Researcher: The target is a bacterial methylmalonyl-CoA/ethylmalonyl-CoA epimerase, possibly only one domain of it, and the binder is a nanobody, numbered sequentially along the chain.
Target sequence: MIKGIGHIGIFVSDIAAAVESLCKTFDLEMPAIKDVPERSMKVAVIPWGGAALELVEDYSKDGSVAHMVKERGSFIHHFCLVSDNIEADIAKLHDKGAQMATPEPVVGLRGKRIAFIKSGILDDVPIELSEP
Starting nanobody: QVQLVQSGGGLVQAGGSLRLSCAASVRDFGDYLMGWYRQAPGKQRELVADISSRGSTYYADSGKGRFTISRDNAKNTVYLQMNRLKPEDTAVYYCHAINIYDLTSEAWGQGTQVTVSS

Predicted structure:
């Protein structure tokens, strides 16, 4: 069962500066910044009202996300829905004619199993399913 | 693995036009944001334009109003129509693909030289 919105994924150019700016502006607790070197990314999760902001910095030398952020500034990439049974929810989505971007769930940046739904439900907006 | 094969570059006089093409070897072309980058001698590689599978486009200022990106999802191909070319547009142009669900899954074309003479 899909339980609700888990997080909004946002790409930023400087995660330390972004976290500081958001937390100072809105009086939020400073999160830890986690390094995920196998993906050349840093992640910070800012809990907010039962959901979270997931900030991601791509620090790869010539990474496309780094180039996109350089050209566009920070941007929202996706939103995430929390699933208490990801295989069952995928099966229900398939029965409704939705398709998954990968054949099986994978481990995401936060260490949880995730799966993206192929675009078309909400135009180009990526929608992620994640285990709690 | 994504393989990108480019064509359509060359030498053109200022004010002329060129059309670049890039064919992708993928099963799910619709999973990819397709784009064009360029690199002039002594400069960093820079985005020129990109296009989503649903046709949403972004243009860098350098070519805005002169360049048009398009894609044909049935042929797994992306195009860059370059009009009113200037000597400043001289560069190696690279096709780029990135999977919008797995942003570590990306590929670059081999590059094609565009030379604009005055």
What does the site look like?

Modeller: It mixes greasy and charged ground. The target's Phe11, Val65 and His77 surround the binder's Leu103, while its Ala101, Phe116, Lys118 and Pro126 surround Tyr101. Around them, the binder's Asp28 and Asp31 pair with target Lys118, and its Asp50 pairs with target Arg72. Structures and outcomes alike are computed, not measured: these effects are what a structure prediction model expects, and real binding may differ. "The parent" means the best design so far.

Researcher: Round 1 combines p.Tyr58Trp + p.Tyr101Thr + p.Leu103Phe. In the parent, Tyr58 in CDR2 lies against target Glu71 and Arg72 and hydrogen-bonds to the Glu71 backbone. In CDR3, Tyr101 also bonds to the Ser119 backbone. What happens?

Modeller: The trio is strongly disfavored by the calculation, so the parent stays. The model no longer settles on a dependable placement, leaving no new contacts to read. Threonine is much smaller than tyrosine and has no ring, which may contribute, but the three changes can't be separated.

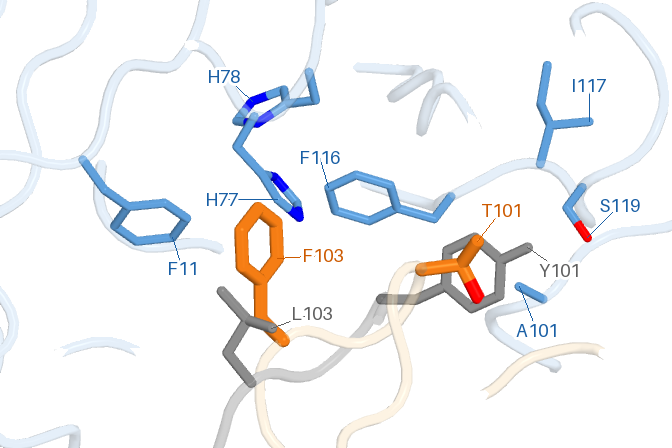
Close-up of p.Tyr101Thr + p.Leu103Phe, with old side chains gray, new ones orange and target residues, including Phe11, His77, Ala101 and Phe116, blue. The close-ups each come from a single predicted structure, whose polar contacts are dashed; the text counts only contacts that most of the models share.

Researcher: Round 2 takes the same parent with p.Leu33Asn + p.Arg54Gly + p.Thr104Leu. Leu33 in CDR1 rests on target Met68, Arg54 in CDR2 on Asp123 and Asp124, and Thr104 in CDR3 on Arg39.

Modeller: By the score, this version is inferior, and the parent is kept. Asn33 has no lasting contact, Gly54 only grazes Asp124, and Leu104 still covers Arg39. Tyr101 also loses Pro126. One plausible factor is that polar asparagine suits greasy Met68 less well than leucine.

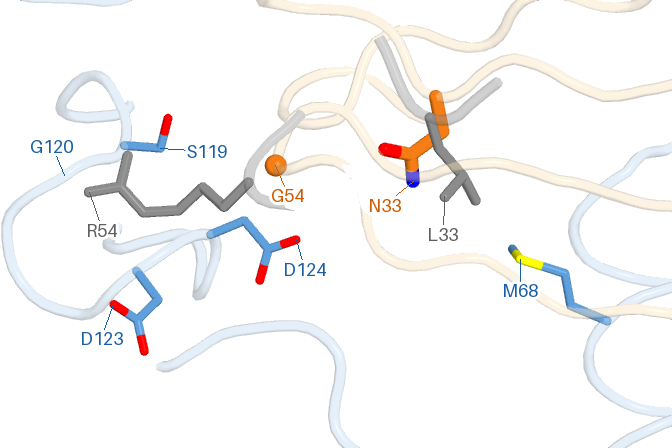
Close-up of p.Leu33Asn + p.Arg54Gly near target Met68, Asp123 and Asp124.

Researcher: Round 3 is p.Tyr101Glu + p.Leu103Ser + p.Thr104Glu, which alters both greasy CDR3 contacts and the neighbor of target Arg39.

Modeller: Binding is predicted to weaken greatly, and the parent doesn't change. Again no reliable pose emerges. Polar or charged side chains probably make poor substitutes in the greasy surroundings of 101 and 103, though the round doesn't show which change matters most.

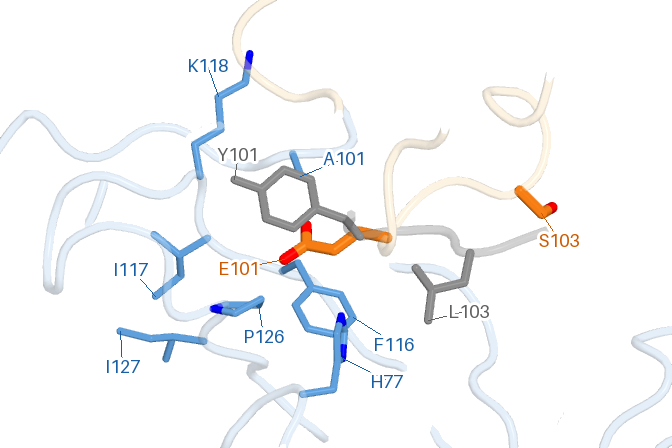
Close-up of p.Tyr101Glu + p.Leu103Ser, laid onto the earlier design's pose, near target His77, Ala101, Phe116 and Lys118.

Researcher: Round 4 brings p.Arg54Gly + p.Tyr58Asn + p.Thr104Ser. The old side chains touch the target's Asp123 and Asp124, Glu71 and Arg72, and Arg39, respectively.

Modeller: The modelled interface deteriorates, so these substitutions are dropped. Gly54 keeps a backbone hydrogen bond to Asp124, and neighboring Ser53 gains one there too, but Asn58 and Ser104 hold nothing steadily. The shorter side chains probably give up too much contact as a group.

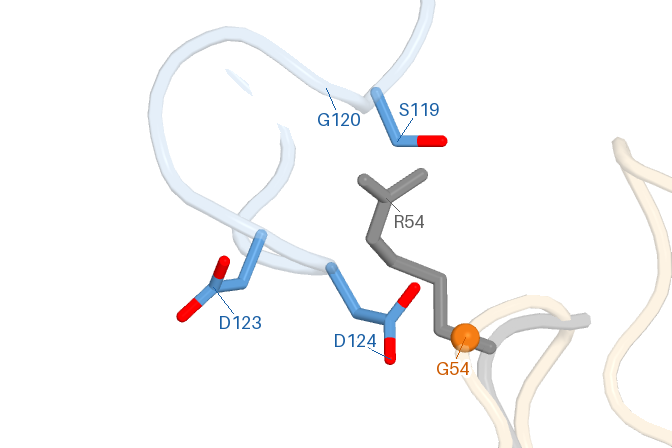
Close-up of p.Arg54Gly near target Ser119, Gly120, Asp123 and Asp124.

Researcher: Round 5 has p.Asp50Ser + p.Ser53Pro + p.Tyr101Phe. Asp50 forms the salt bridge with target Arg72, Ser53 lightly touches Ser119 and Asp124, and Tyr101 sits in its usual pocket.

Modeller: A large loss: the trio is far inferior by the score, and the parent remains. The pose becomes unreliable. Serine can't replace aspartate's charge opposite Arg72, and phenylalanine lacks the hydroxyl that tyrosine offers Ser119; either could contribute.

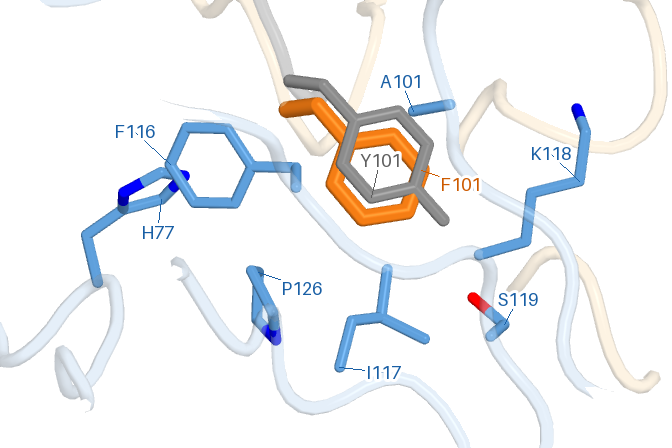
Close-up of p.Tyr101Phe near target Ala101, Phe116, Lys118, Ser119 and Pro126.

Researcher: Round 6 is p.Arg54Asp + p.Tyr58Asn + p.Ser105Leu. Arg54 and Tyr58 have the contacts already described; Ser105 has no steady one.

Modeller: The calculation disfavors it, and the parent holds. Asp54 now sits near target Asp124, where like charges probably repel. Asn58 and Leu105 find no stable partner. Around target Ser64, Leu103 gains a backbone hydrogen bond, while Glu106 trades its hydrogen bond for packing and His96 loses its contact. Thr104 also leaves Arg39.

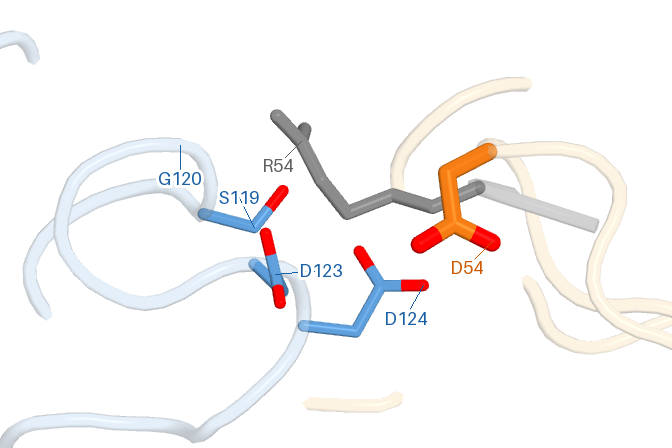
Close-up of p.Arg54Asp near target Ser119, Gly120, Asp123 and Asp124.

Researcher: Round 7 joins p.Tyr58His + p.His96Ser + p.Tyr101Asn. His96, in CDR3, rests on target Ser64; the two tyrosines have their familiar contacts.

Modeller: The model predicts a severe weakening of binding, so nothing is carried forward. It offers no trustworthy arrangement. Asparagine has neither tyrosine's size nor its ring, a likely handicap at 101, but the other two changes may matter as well.

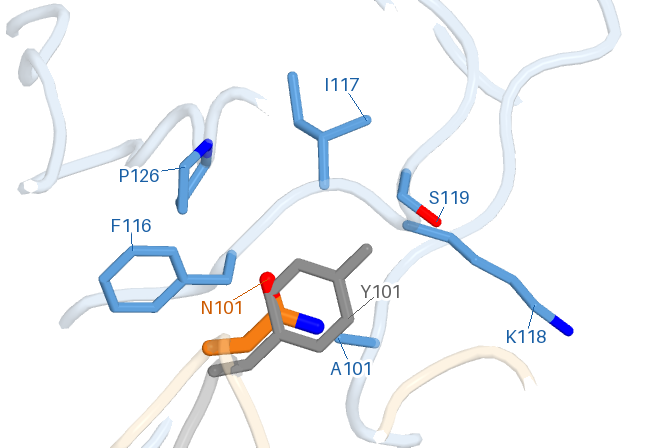
Close-up of p.Tyr101Asn near target Ala101, Phe116, Lys118, Ser119 and Pro126.

Researcher: Round 8 is a single substitution, p.Arg54Ser, facing target Asp123 and Asp124.

Modeller: The score hardly moves, and the parent is retained. Ser54 hydrogen-bonds to Asp124 through both backbone and side chain, and Ser53 joins in. Tyr101 adds packing on Ser119, while His96 and Thr104 lose theirs on Ser64 and Arg39. The new polar contacts may offset arginine's lost reach.

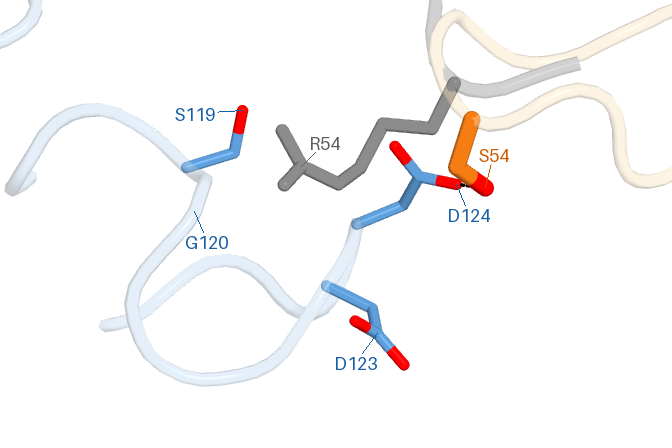
Close-up of p.Arg54Ser near target Ser119, Gly120, Asp123 and Asp124.

Researcher: Round 9 tests p.Tyr101Arg alone, in the pocket formed by target Ala101, Phe116, Lys118 and Pro126.

Modeller: This one change is heavily disfavored by the calculation, and the parent stands. The predicted placement is lost. Because nothing else differs, the result belongs to position 101; arginine probably fails because it has no aromatic ring to fill the pocket.

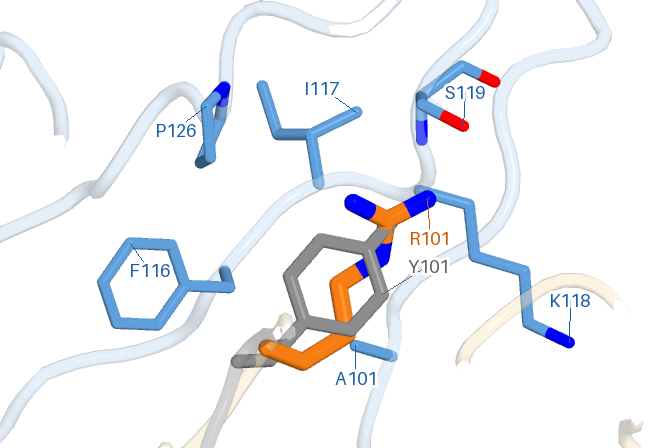
Close-up of p.Tyr101Arg, laid onto the earlier design's pose, near target Ala101, Phe116, Lys118 and Pro126.

Researcher: Round 10 is p.Ile98Val, also alone. Ile98, in CDR3, makes only faint contact with target Ser64 and Val65.

Modeller: The modelled interface improves, and p.Ile98Val enters the parent. Val98 now lies firmly against Ser64, perhaps because the slightly smaller side chain fits better. Elsewhere, His96 hydrogen-bonds to Ser64 instead of packing there, Leu103 reaches Phe75, and Arg54 forms a salt bridge with Asp124. Thr104 loses its packing on Arg39.

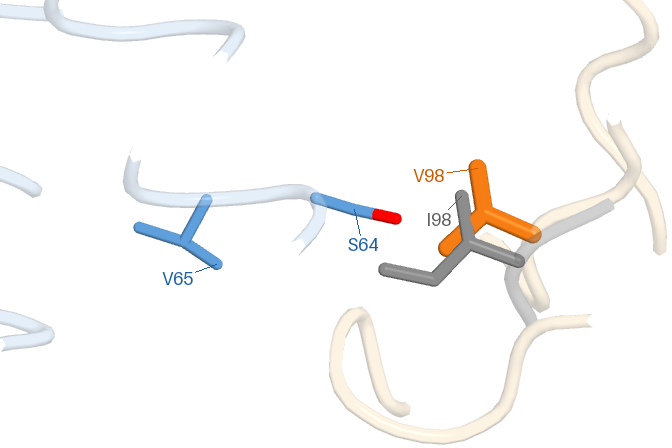
Close-up of p.Ile98Val near target Ser64 and Val65.

Researcher: Round 11 adds p.Gly30Asn + p.Ser52Thr + p.Arg54Ser to that parent. Gly30 in CDR1 touches nothing steadily, Ser52 hydrogen-bonds to target Asp124, and Arg54 has its new salt bridge there.

Modeller: The set is superior by the score and becomes the new parent. Thr52 keeps the hydrogen bond and adds packing on Asp124; Ser54 and Ser53 both bond to that residue, and Asn30 brushes Ser119. Several small polar contacts may make up for the lost salt bridge, but credit can't be divided among the three.

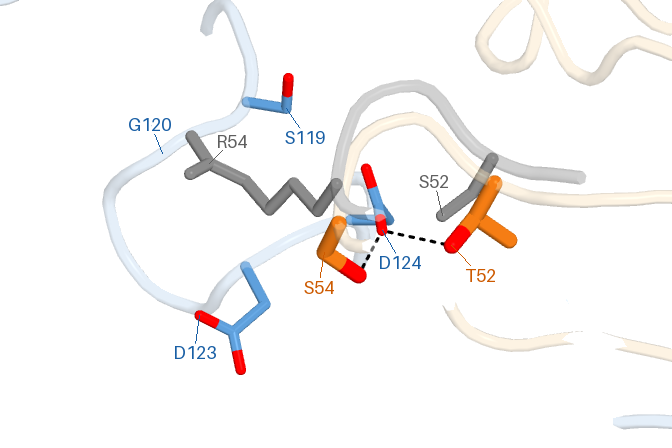
Close-up of p.Ser52Thr + p.Arg54Ser near target Ser119, Asp123 and Asp124.

Researcher: Round 12 changes only p.Leu103His. Leu103 now nestles among target Phe11, Val65, Phe75 and His77.

Modeller: Binding is predicted to weaken sharply, so leucine stays. His103 still touches Phe11 and Val65 and gains a hydrogen bond to His77, but loses Phe75. A polar ring is probably a poor match for this mostly greasy pocket, even with the extra bond.

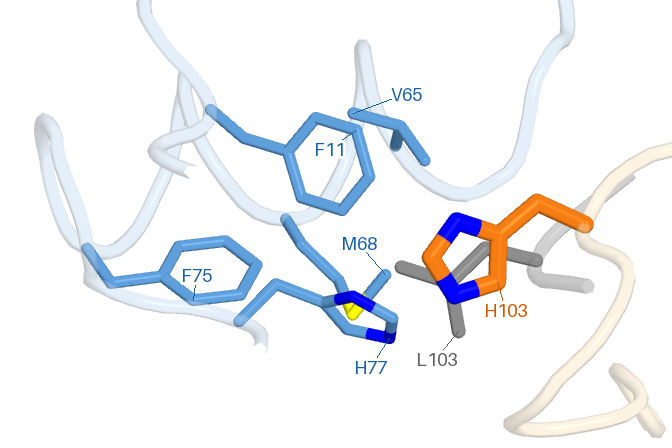
Close-up of p.Leu103His near target Phe11, Val65, Phe75 and His77.

Researcher: Round 13 is p.Asp102Asn + p.Leu103Phe + p.Thr104Leu. Asp102 lightly touches target Arg39, and Thr104 makes slight contact with Met41 and Asp58.

Modeller: The result is inferior by the score, and the parent continues unchanged. Phe103 gains Met68 but loses Phe75; Leu104 covers Arg39, while Asn102 holds nothing steadily. Tyr58 also gives up contact with Glu71. Losing the negative charge near Arg39 may hurt, but the round doesn't isolate it.

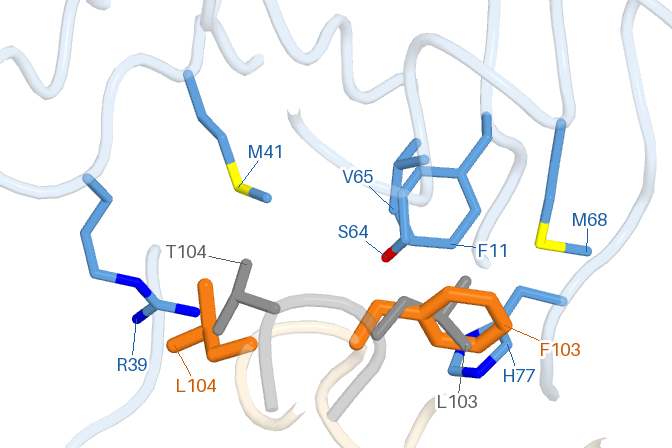
Close-up of p.Leu103Phe + p.Thr104Leu near target Phe11, Arg39, Val65, Met68 and His77.

Researcher: Round 14 makes the single change p.Glu106Asp. Glu106, in CDR3, hydrogen-bonds to target Ser64.

Modeller: It comes out level with the parent and isn't adopted. Asp106 keeps the same hydrogen bond, which fits the result: the acid group is preserved on a shorter side chain.

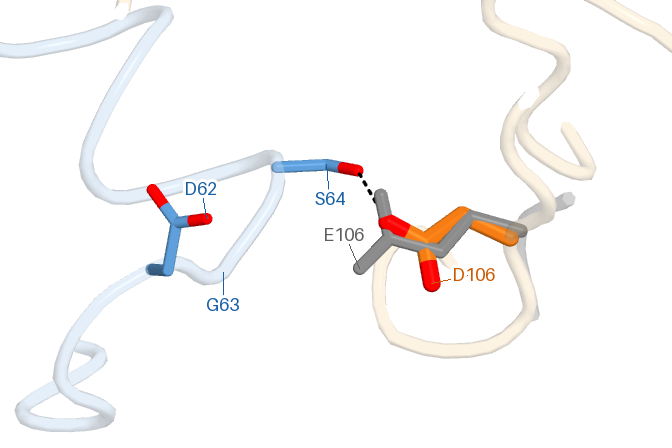
Close-up of p.Glu106Asp near target Asp62, Gly63 and Ser64.

Researcher: Round 15 is p.Tyr58Asn by itself. Tyr58 packs on target Glu71 and Arg72 and hydrogen-bonds to Glu71.

Modeller: Again there is no real difference, and the parent is kept. Asn58 touches nothing steadily. Tyr37 loses His67, and His96 and Glu106 lose hydrogen bonds to Ser64, although Leu103 gains a backbone bond there and Glu106 packs against it. The contacts don't explain why so much change costs so little.

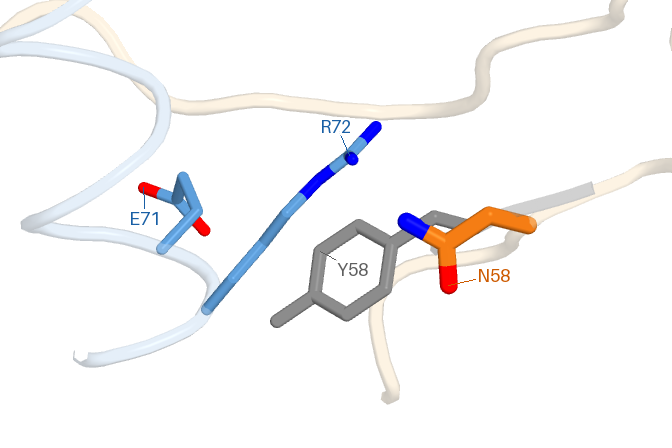
Close-up of p.Tyr58Asn near target Glu71 and Arg72.

Researcher: Round 16 combines p.Tyr58His + p.Leu103Lys + p.Glu106Arg, at three positions whose parent contacts we have covered.

Modeller: The calculation disfavors this combination, and the parent survives. His58 still packs on Glu71 and Arg72. Lys103 hydrogen-bonds to His77 but misses Phe75, and Arg106 turns to Ser60 instead of Ser64. Hydrogen bonds from Ser53 to Asp124 and Tyr101 to Ser119 disappear. A charged lysine in the greasy pocket is one likely burden.

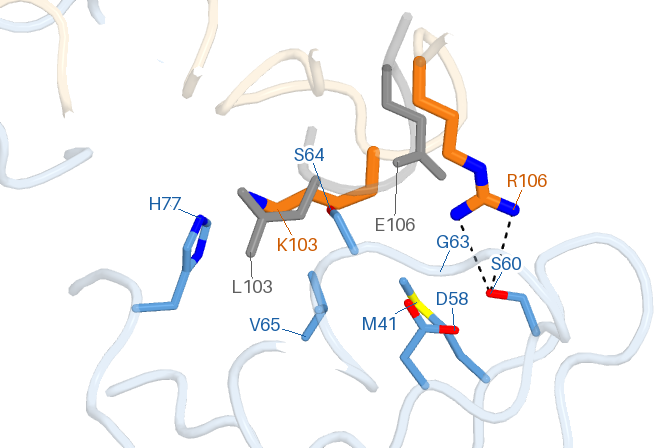
Close-up of p.Leu103Lys + p.Glu106Arg near target Ser60, Ser64, Val65 and His77.

Researcher: Round 17 is p.Tyr58Asn + p.Ser105Ile + p.Glu106Asp. Ser105 has no steady contact in the parent.

Modeller: The modelled interface improves, and all three substitutions join the parent. Asp106 bonds to both the backbone and side chain of Ser64 and packs against it. Leu47 gains a backbone bond to Glu71, and Trp108 covers His67. Tyr101 loses one hydrogen bond to Ser119 but keeps the one to its backbone. Asn58 and Ile105 touch nothing steadily, so the closer grip on Ser64 may help, but the gain belongs to the set.

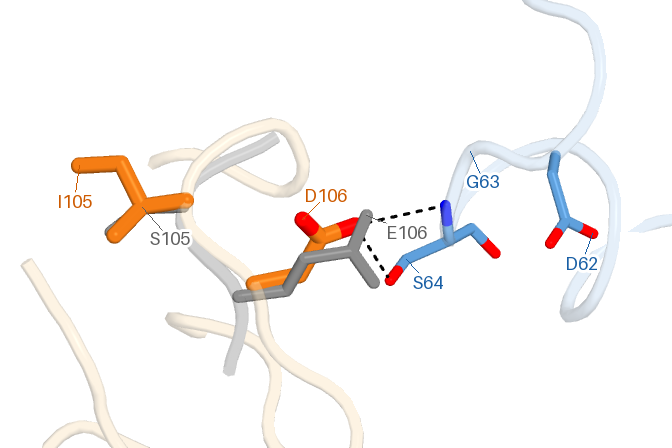
Close-up of p.Ser105Ile + p.Glu106Asp near target Asp62, Gly63 and Ser64.

Researcher: Round 18 is p.Tyr101Asp alone. Tyr101 now rests on target Ala101, Phe116 and Lys118 and bonds to the Ser119 backbone.

Modeller: It is far inferior by the score, and the parent stays. Asp101 keeps Lys118 and the Ser119 backbone bond but loses Ala101 and Phe116. Leu47, Thr52 and Leu103 each lose a contact too. A negative charge beside Lys118 apparently can't replace the bulky aromatic ring.

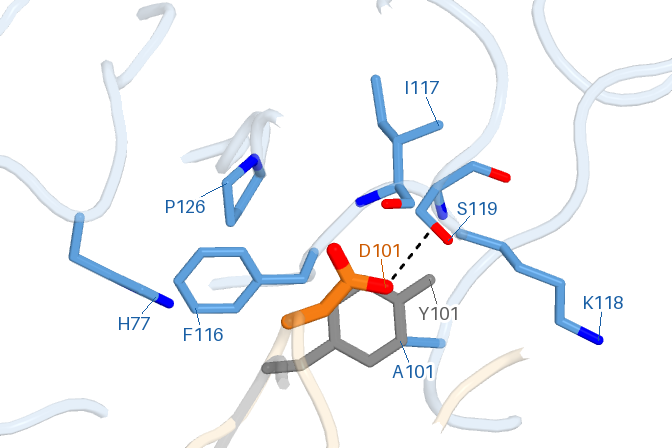
Close-up of p.Tyr101Asp near target Ala101, Phe116, Lys118 and Ser119.

Researcher: Which design stands as the overall best, and what does this target want from a binder?

Modeller: The best is the parent from round 17, predicted to be far better than the start. It carries p.Gly30Asn + p.Ser52Thr + p.Arg54Ser + p.Tyr58Asn + p.Ile98Val + p.Ser105Ile + p.Glu106Asp.
Final nanobody: QVQLVQSGGGLVQAGGSLRLSCAASVRDFNDYLMGWYRQAPGKQRELVADITSSGSTNYADSGKGRFTISRDNAKNTVYLQMNRLKPEDTAVYYCHAVNIYDLTIDAWGQGTQVTVSS

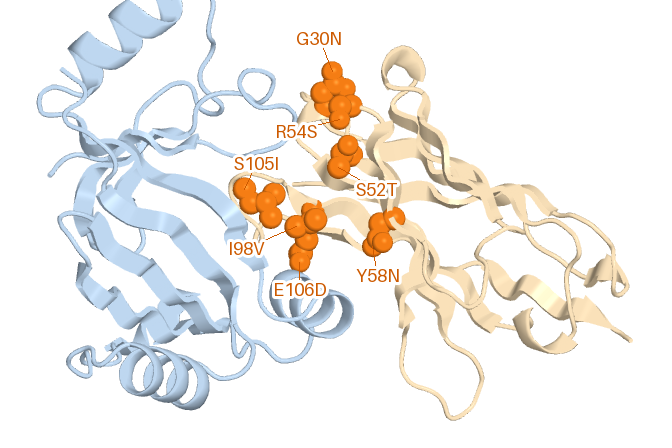
The whole final complex, with the target pale blue, the binder pale orange and the side chains that differ from the start shown as orange spheres.

Researcher: And the lessons?

Modeller: The predictions favor tyrosine at binder position 101, where a ring fills the pocket by target Ala101 and Phe116 and a hydroxyl reaches Ser119. Every replacement there comes with a large loss, including arginine and aspartate tested alone. At 103 they favor leucine among Phe11, Val65, Phe75 and His77: histidine alone is costly, and phenylalanine, serine and lysine appear only in losing combinations.

Facing target Ser64, valine at 98 helps by itself, and a short acid at 106 is at least tolerated. Near Asp124, small hydroxyl side chains at 52 and 54 look suitable, while an acid at 54 is best avoided, though it was tried only in company. Position 58 tolerates asparagine. The binder's acids at 28 and 31 pair with Lys118, and Asp102 pairs with Arg39 in the final model; keeping them seems sensible, but no round tests them alone.